# Nanobody design against a DUF4160 domain-containing protein

Target, a DUF4160 domain-containing protein: MGLLKFDGVLFVVYSNDHLPRHVHGYLGETEAIADLCRDGSITLADRKDAIRPSNAKRSDVKNILDAAALRFEELVALWEKMHGKT

Starting nanobody, numbered sequentially rather than by an antibody scheme: EVQLVESGGGLVQPGGSLRLSCAASGFEFDLEIMSWVRQAPGKGLEWIGRILVTGTTFYNPSLKSLVTISRDNSKNTLYLQMNSLRAEDTATYYCATGNGVRPLRRGTNYWGQGTTVTVSS

The two are predicted to dock like this:
């Protein structure tokens, strides 16, 4: 797996995942799954478990999404490293 | 259903100011990055800027001094303030989810119908 830490958020890219490109962001006890969109933007993954726990603070989710957007190019490079080499 | 409705366009004199609004519905607006894009008559799309979910903004460097993007998540509304308008700012202005690139697949990126701004003396 690939790791990137930024602004208190731990991002994880798993090598066995499929499209669309995405990252797992962890902030405290909150996990949010974010899609790395082709237009260079970040959106929450369209999955029932995209936010865990289901009652996570919305402010944590927002901070994870913004942190991913600020590091978009690095997260895409990490995705490509993990999926282009495995 | 996802809807984005721009408003506030019209005729304005050179040097004037105008605020455009984008009313959003049918999705979780406060979790979406939003953009403004414009298209002058006979020209391609020009990206104006984007705003992140917590309010951080990024602008086209050539427009940065002329525009301000803001959002009111409690009203599901995106704003574009434009100042010192010139004839070259005449265009149709669109709000969009994400970075304002037209989607290649259904349901992943949405655009409004646009509002027209005409800058003319």
């Amino acid at each position: 797996m690939g790791l990137l830490k930024f602004d208190g958020v731990l991002f994880v890219v798993y090598s066995n995942d499929h499209l669309p490109r995405h990252v797992h962001g962890y902030l405290g006890e909150t996990e949010a799954i974010a899609d790395l969109c082709r237009d260079g933007s970040i959106t929450l993954a369209d999955r029932k478990d995209a936010i865990r726990p289901s009652n996570a603070k919305r402010s944590d989710v927002k901070n994870i999404l913004d942190a991913a957007a600020l590091r978009f190019e690095e997260l895409v490079a990490l995705w490509e490293k993990m999926h282009g080499k495995t | 259903e996802v809807q984005l409705v721009e408003s506030g366009g019209g005729l304005v004199q050179p040097g004037g100011s105008l605020r455009l609004s984008c009313a959003a519905s049918g999705f979780e607006f406060d979790l979406e990055i939003m953009s403004w894009v414009r298209q002058a008559p006979g020209k391609g799309l020009e990206w104006i800027g984007r705003i992140l979910v917590t309010g951080t903004t990024f602008y086209n460097p050539s427009l940065k001094s002329l525009v301000t993007i803001s959002r009111d998540n409690s009203k599901n509304t995106l704003y574009l303030q434009m100042n010192s308008l010139r004839a070259e700012d005449t265009a149709t202005y669109y709000c969009a989810t994400g970075n304002g690139v037209r989607p290649l697949r259904r349901g992943t990126n949405y655009w409004g119908q646009g509002t027209t701004v005409t800058v003319s003396s």

All structures and binding changes here are computational predictions, not experimental observations.

## Design 1

Phe58→Leu in CDR2, with Asn99→Asp and Gly100→Pro in CDR3 — predicted effect: strongly unfavorable for binding. The variant cannot be placed reliably on the target. In the starting nanobody, which remains the working design, Phe58 rests on target Leu70 and Asn99 hydrogen-bonds to target Asp39 and Gly40. Aspartate may repel Asp39 and proline may distort the loop, but their effects cannot be separated.

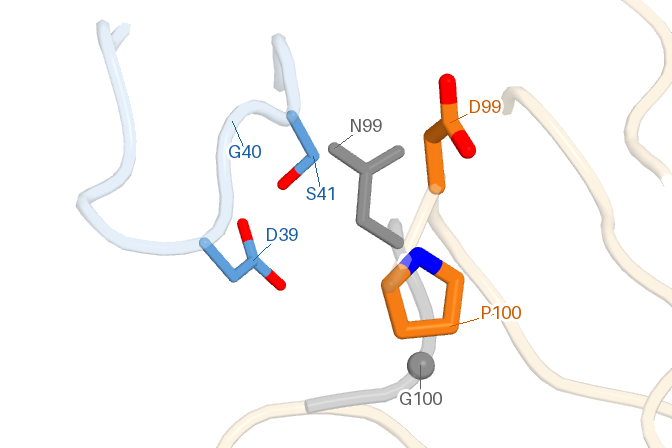
Asn99→Asp and Gly100→Pro near target Asp39, Gly40 and Ser41, with old side chains gray, new ones orange and target residues blue. Throughout, dashed lines are the polar contacts of just the one model drawn; a bond that most other predictions lack is treated as absent in the text.

## Design 2

Relative to the working design, Val53→Pro in CDR2 makes a much poorer predicted binder, with no dependable binding geometry. Val53 lies against target Lys62, and its backbone hydrogen-bonds to target Asp66. Proline lacks an amide hydrogen and restricts the backbone, so it plausibly disrupts that bond.

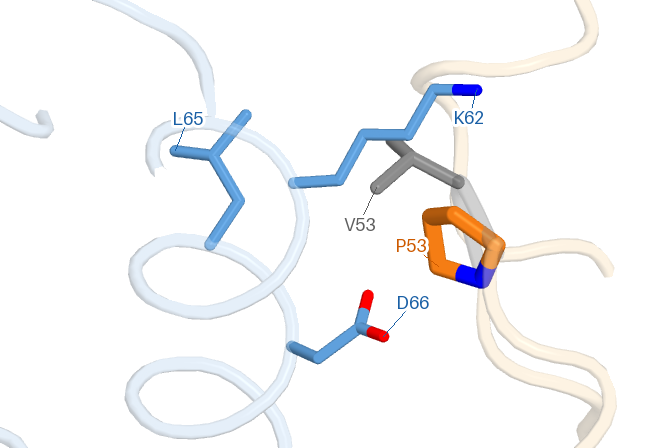
Val53→Pro beside target Lys62, Leu65 and Asp66.

## Design 3

Val53→Leu, applied to this nanobody, yields a much tighter predicted binder and becomes the working design. Leucine keeps the contacts with target Lys62 and Asp66 and also reaches target Leu65, while binder Leu31 gives up Lys62 and Leu65. The longer side chain probably covers this nonpolar part of the helix better.

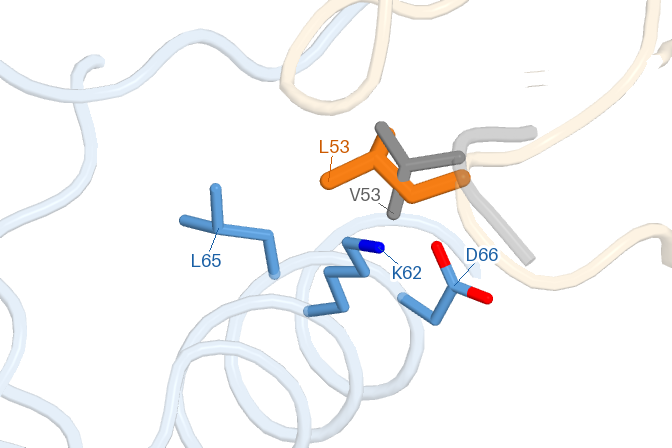
Val53→Leu beside target Lys62, Leu65 and Asp66.

## Design 4

When introduced together, Leu31→Gln in CDR1 and Arg102→Gln in CDR3 are predicted to impair binding severely. No credible complex emerges. Leu31 leans on target Arg58, whereas Arg102 has no lasting contact, so lost nonpolar packing at 31 is the likelier cause, though it is not isolated.

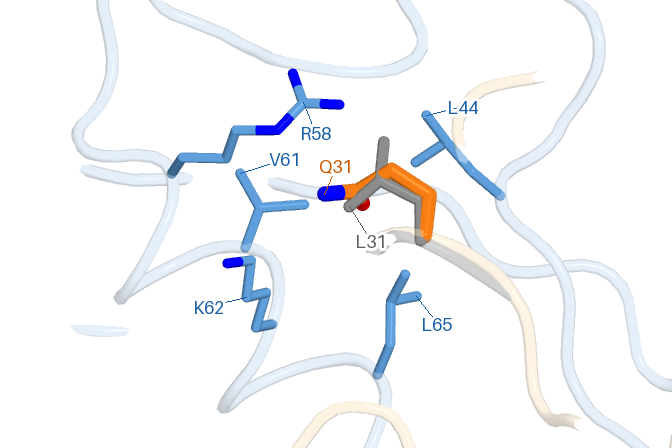
Leu31→Gln, overlaid on the earlier pose, near target Arg58, Val61 and Lys62.

## Design 5

With Leu53→His and Gly100→Ser, predicted binding deteriorates sharply from the working design. The nanobody's placement becomes uncertain. Histidine may suit target Leu65 less well than leucine does. Gly100 only grazes target Asp39, but serine could restrict the loop there.

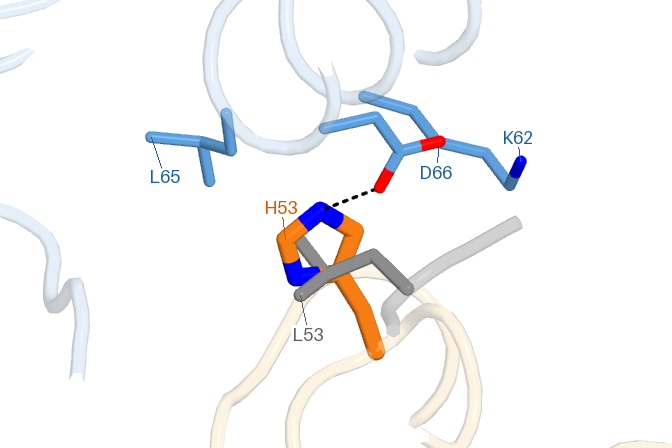
Leu53→His beside target Lys62, Leu65 and Asp66.

## Design 6

Glu28→Thr in CDR1, with Asn99→Asp — computed effect: strongly unfavorable for binding. There is no trustworthy structure to inspect. Threonine cannot keep Glu28's salt bridge with target Arg58, and Asp99 would again bring negative charge toward target Asp39. Either could contribute.

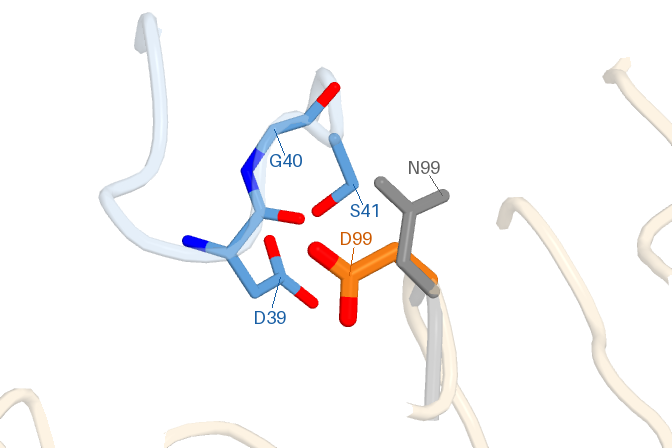
Asn99→Asp, overlaid on the earlier pose, near target Asp39, Gly40 and Ser41.

## Design 7

Compared with the working design, Asn99→His makes a poorer predicted binder. Histidine still hydrogen-bonds to the backbone of target Asp39 and Gly40, but its own backbone no longer bonds to Asp39, and binder Ile33 loses contact with target Ser41. The compact asparagine seems to fit this turn better than a ring.

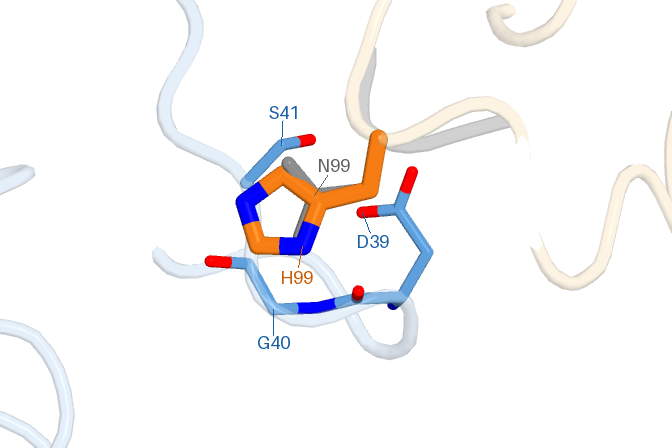
Asn99→His beside target Asp39, Gly40 and Ser41.

## Design 8

Arg102→Tyr and Arg105→His, applied to CDR3, yield a looser predicted binder. Neither position touches the target consistently before or after, so the contacts do not explain the result.

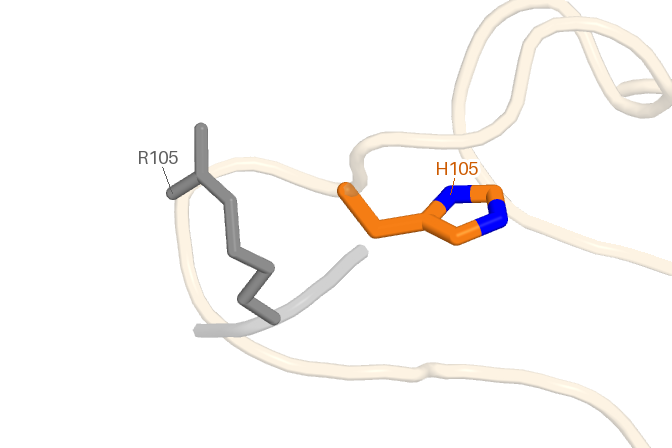
Arg105→His, with the old binder overlaid on the new pose and no target residue near enough to draw.

## Design 9

When introduced together, Leu31→Asp, Leu53→Asn and Gly100→Arg greatly impair modelled binding. The variant finds no well-defined position. The leucines that cover target Arg58, Lys62 and Leu65 turn polar, and a bulky side chain replaces glycine near target Asp39. Lost packing and crowding are both plausible.

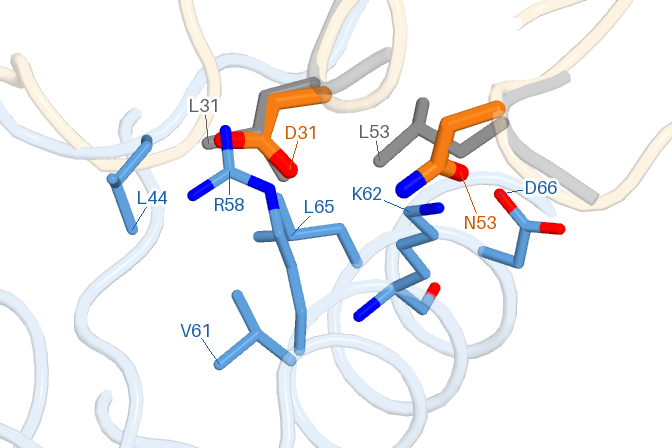
Leu31→Asp and Leu53→Asn, overlaid on the earlier pose, near target Arg58, Lys62, Leu65 and Asp66.

## Design 10

With Asp30→Trp and Ile33→Thr in CDR1 and Leu52→His in CDR2, expected binding deteriorates steeply. The new contacts cannot be assigned. In the working design, Asp30 pairs with target Arg58 and Lys62, Ile33 meets target Ser41 and Ile42, and Leu52 covers target Asp66, Ala69 and Leu70. Both charge pairing and nonpolar packing probably suffer.

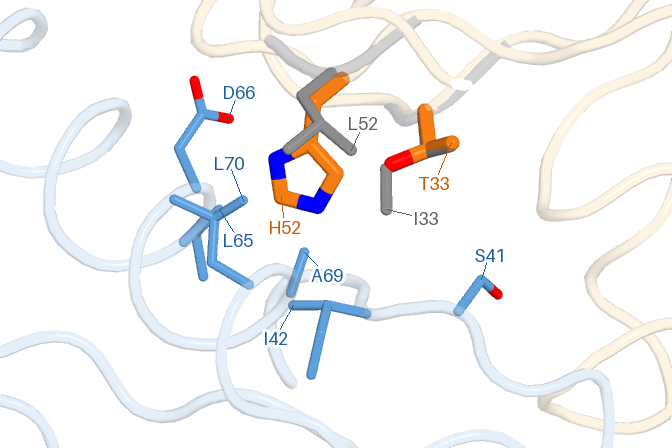
Leu52→His and Ile33→Thr, overlaid on the earlier pose, near target Ser41, Ile42, Ala69 and Leu70.

## Design 11

Leu52→Thr, Asn99→Gln and Arg105→Gly — predicted effect: strongly unfavorable for binding. The complex is too uncertain to interpret directly. Threonine may fall short of target Ala69 and Leu70, and glutamine may carry its amide past the target's Asp39–Gly40 turn. Arg105 has no stable contact to lose.

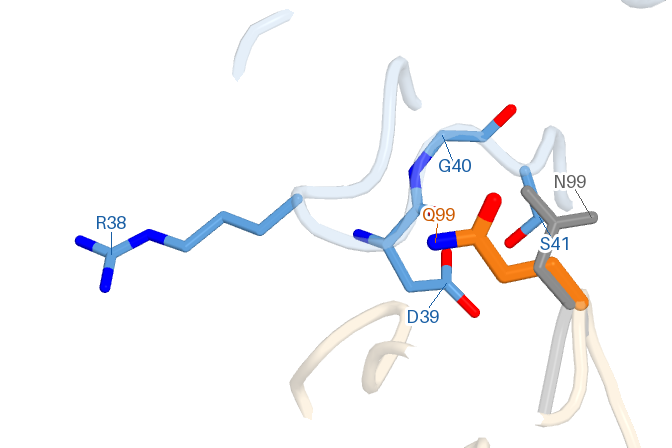
Asn99→Gln, overlaid on the earlier pose, near target Arg38, Asp39, Gly40 and Ser41.

## Design 12

Relative to the working design, Leu104→Arg and Thr108→Lys in CDR3 make a better predicted binder, and both are carried forward. Neither old residue engages the target steadily. Arg104 now forms a salt bridge with target Asp39, touches Cys37, and hydrogen-bonds to Ser41 and the Ile42 backbone. Lys108 hydrogen-bonds to target Thr43 and the Leu44 backbone.

Binder Arg102, Arg105 and Arg106 also settle against target Asp39, Arg38 and Pro20, respectively. Long basic side chains appear to suit this polar, partly acidic surface, though neither replacement is tested alone.

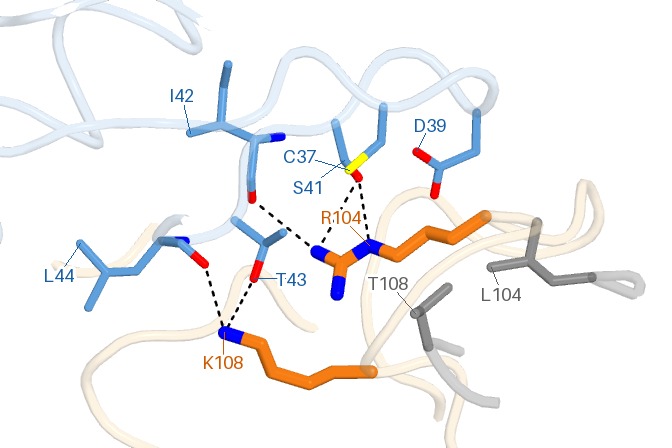
Leu104→Arg and Thr108→Lys, with the old binder overlaid on the new pose, near target Asp39, Ser41, Ile42, Thr43 and Leu44.

## Design 13

Glu32→Arg in CDR1, applied with Thr54→Ser and Phe58→Asn in CDR2, yields a tighter predicted binder, the new working design. Arg32 rests on target Thr43 where glutamate made a hydrogen bond. Ser54 keeps the hydrogen bonds to target Asp66 without threonine's packing, and Asn58 lets go of target Leu70.

Elsewhere, binder Leu31 regains target Lys62 and binder Asn109 bonds to target Asp39, while binder Arg102 and Arg104 lose packing there. These mixed changes do not clearly explain the gain.

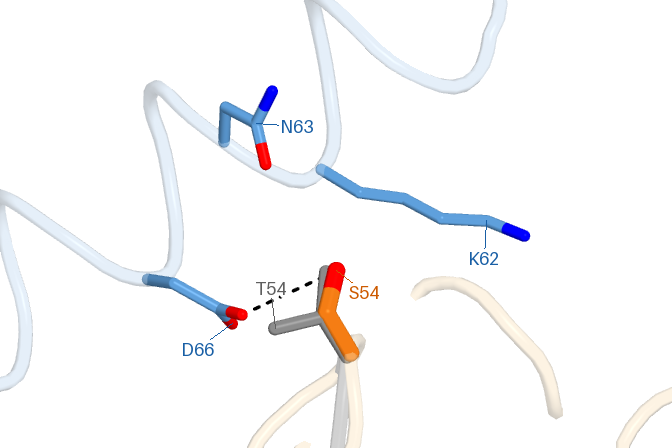
Thr54→Ser beside target Lys62, Asn63 and Asp66.

## Design 14

When introduced together, Asp30→Trp, Leu53→Arg and Lys108→Arg severely impair predicted binding. Arg53 adds a salt bridge with target Asp66 and a hydrogen bond to the target's Ile42 backbone. However, Trp30 trades salt bridges with target Arg58 and Lys62 for packing, and binder Glu28 and Leu31 lose their hold on that helix.

Arg108 also drops the salt bridge that Lys108 by now makes with target Asp35, and binder Arg105 approaches the like-charged target Arg38. The losses apparently outweigh the new bonds.

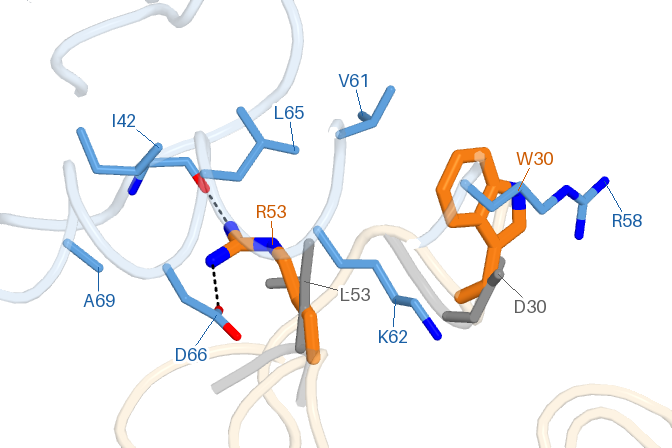
Leu53→Arg and Asp30→Trp near target Ile42, Arg58, Lys62 and Asp66.

## Design 15

With Glu28→Met in CDR1 and Gly98→Val in CDR3, computed binding deteriorates greatly. Methionine only brushes target Arg58, where glutamate formed a salt bridge, and Val98 loses glycine's faint contact with target Asp39 and Ser41. The nanobody shifts: its Ile33 and Asn99 meet target Ala69 in place of Leu52, and Asn99 loses its backbone bond to Asp39. Lost charge or added bulk could drive the shift.

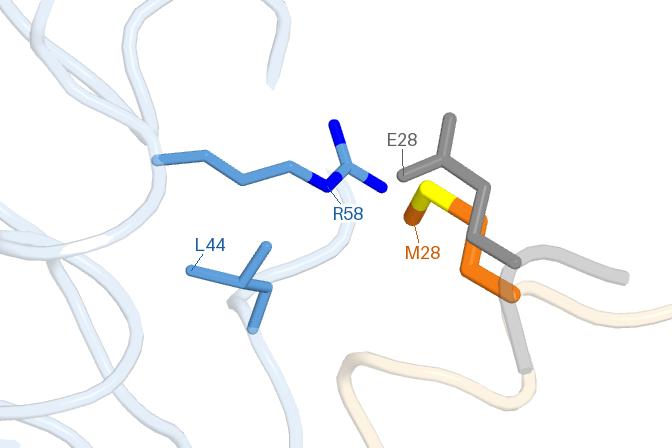
Glu28→Met near target Leu44 and Arg58.

## Design 16

Asp30→Glu with Leu31→Trp — predicted effect: strongly unfavorable for binding. Glu30 keeps the salt bridges with target Arg58 and Lys62, and Trp31 adds contact with target Val61. Yet binder Glu28 loses its bridge to Arg58, and binder Asn99 its packing against target Asp39. The larger side chains may displace other parts of the interface.

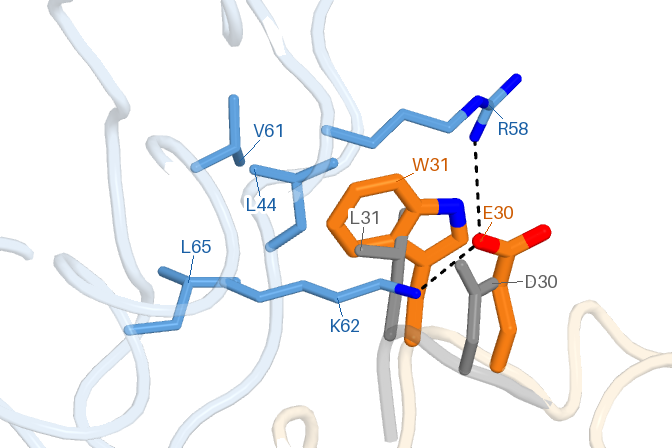
Leu31→Trp and Asp30→Glu near target Arg58, Val61 and Lys62.

## Design 17

Against the working design, Asp30→Tyr, Ile33→Gln and Ser54→Tyr make a far poorer predicted binder. Tyr30 hydrogen-bonds to target Arg58 but forms no salt bridges. Gln33 bonds to the backbone of target Ile42 instead of packing against it. Tyr54 spreads over target Ser59, Lys62 and Asn63 but loses the side-chain bond to Asp66. Binder Glu28 and Leu31 also disengage, again suggesting that bulk is a poor substitute for charge pairing.

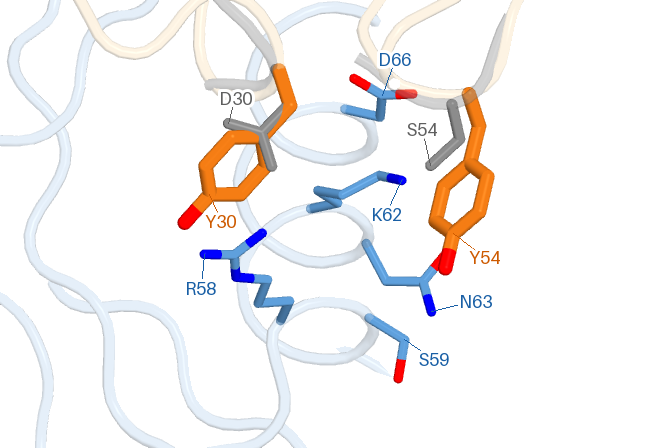
Ser54→Tyr and Asp30→Tyr near target Arg58, Ser59, Lys62, Asn63 and Asp66.

## Design 18

Leu31→Ile, applied alone, yields a much looser predicted binder with no reliable placement. Leu31 lies against target Arg58 and Lys62. Isoleucine is similarly nonpolar but branches nearer the backbone, which suggests that shape matters at this position.

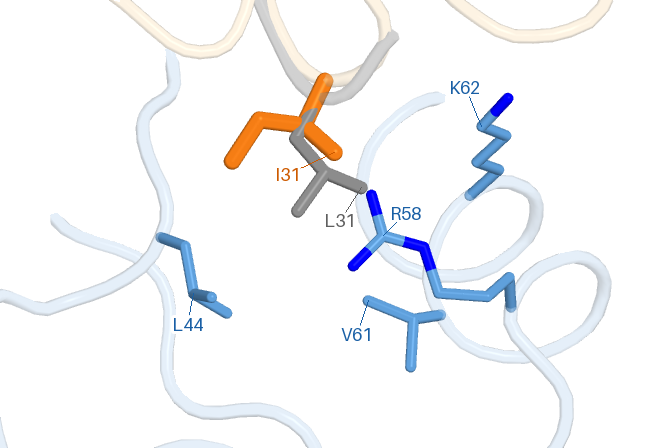
Leu31→Ile near target Leu44, Arg58, Val61 and Lys62.

## Final design

Design 13 is the best overall, carrying Glu32→Arg, Val53→Leu, Thr54→Ser, Phe58→Asn, Leu104→Arg and Thr108→Lys. It is predicted to bind far better than the starting nanobody, and its interface is modelled with confidence.

Final sequence: EVQLVESGGGLVQPGGSLRLSCAASGFEFDLRIMSWVRQAPGKGLEWIGRILLSGTTNYNPSLKSLVTISRDNSKNTLYLQMNSLRAEDTATYYCATGNGVRPRRRGKNYWGQGTTVTVSS

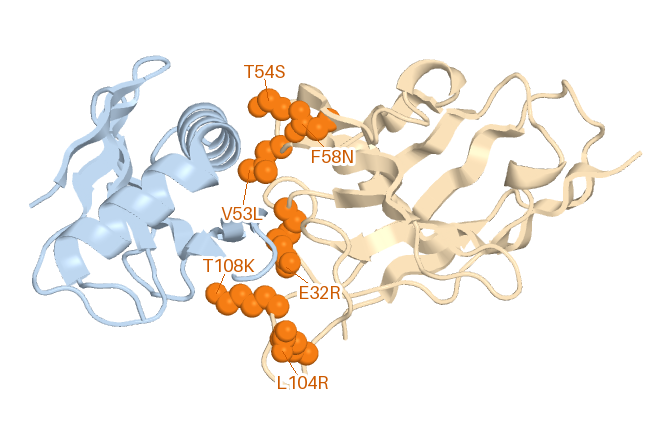
The final complex, with the target pale blue, the binder pale orange and side chains that differ from the start as orange spheres.

## What this target wants from a binder

At the basic end of the target helix, the predictions favor binder Glu28 and Asp30, which supply negative charge to Arg58 and Lys62, with leucine at 31. Further along, they favor leucines at 52 and 53 against target Leu65, Ala69 and Leu70, and a small hydroxyl side chain at 54 for target Asp66. Leu53 is the only gain traced to a single replacement.

Along the target's strands and turn, they favor binder Ile33 against Ile42, and Asn99 at Asp39 and Gly40, with binder Val101 and Asn109 also meeting Asp39. Basic residues at 104 and 108 help as a pair, although only Lys108, bridging to target Asp35, remains among the final design's main contacts.

The predictions argue against proline at 53, isoleucine at 31 and histidine at 99, each tested alone. Combined replacements suggest also avoiding uncharged residues at 28 and 30, aromatics at 30 and 31, polar substitutes at 31, 33, 52 and 53, and larger residues in place of Gly98 and Gly100.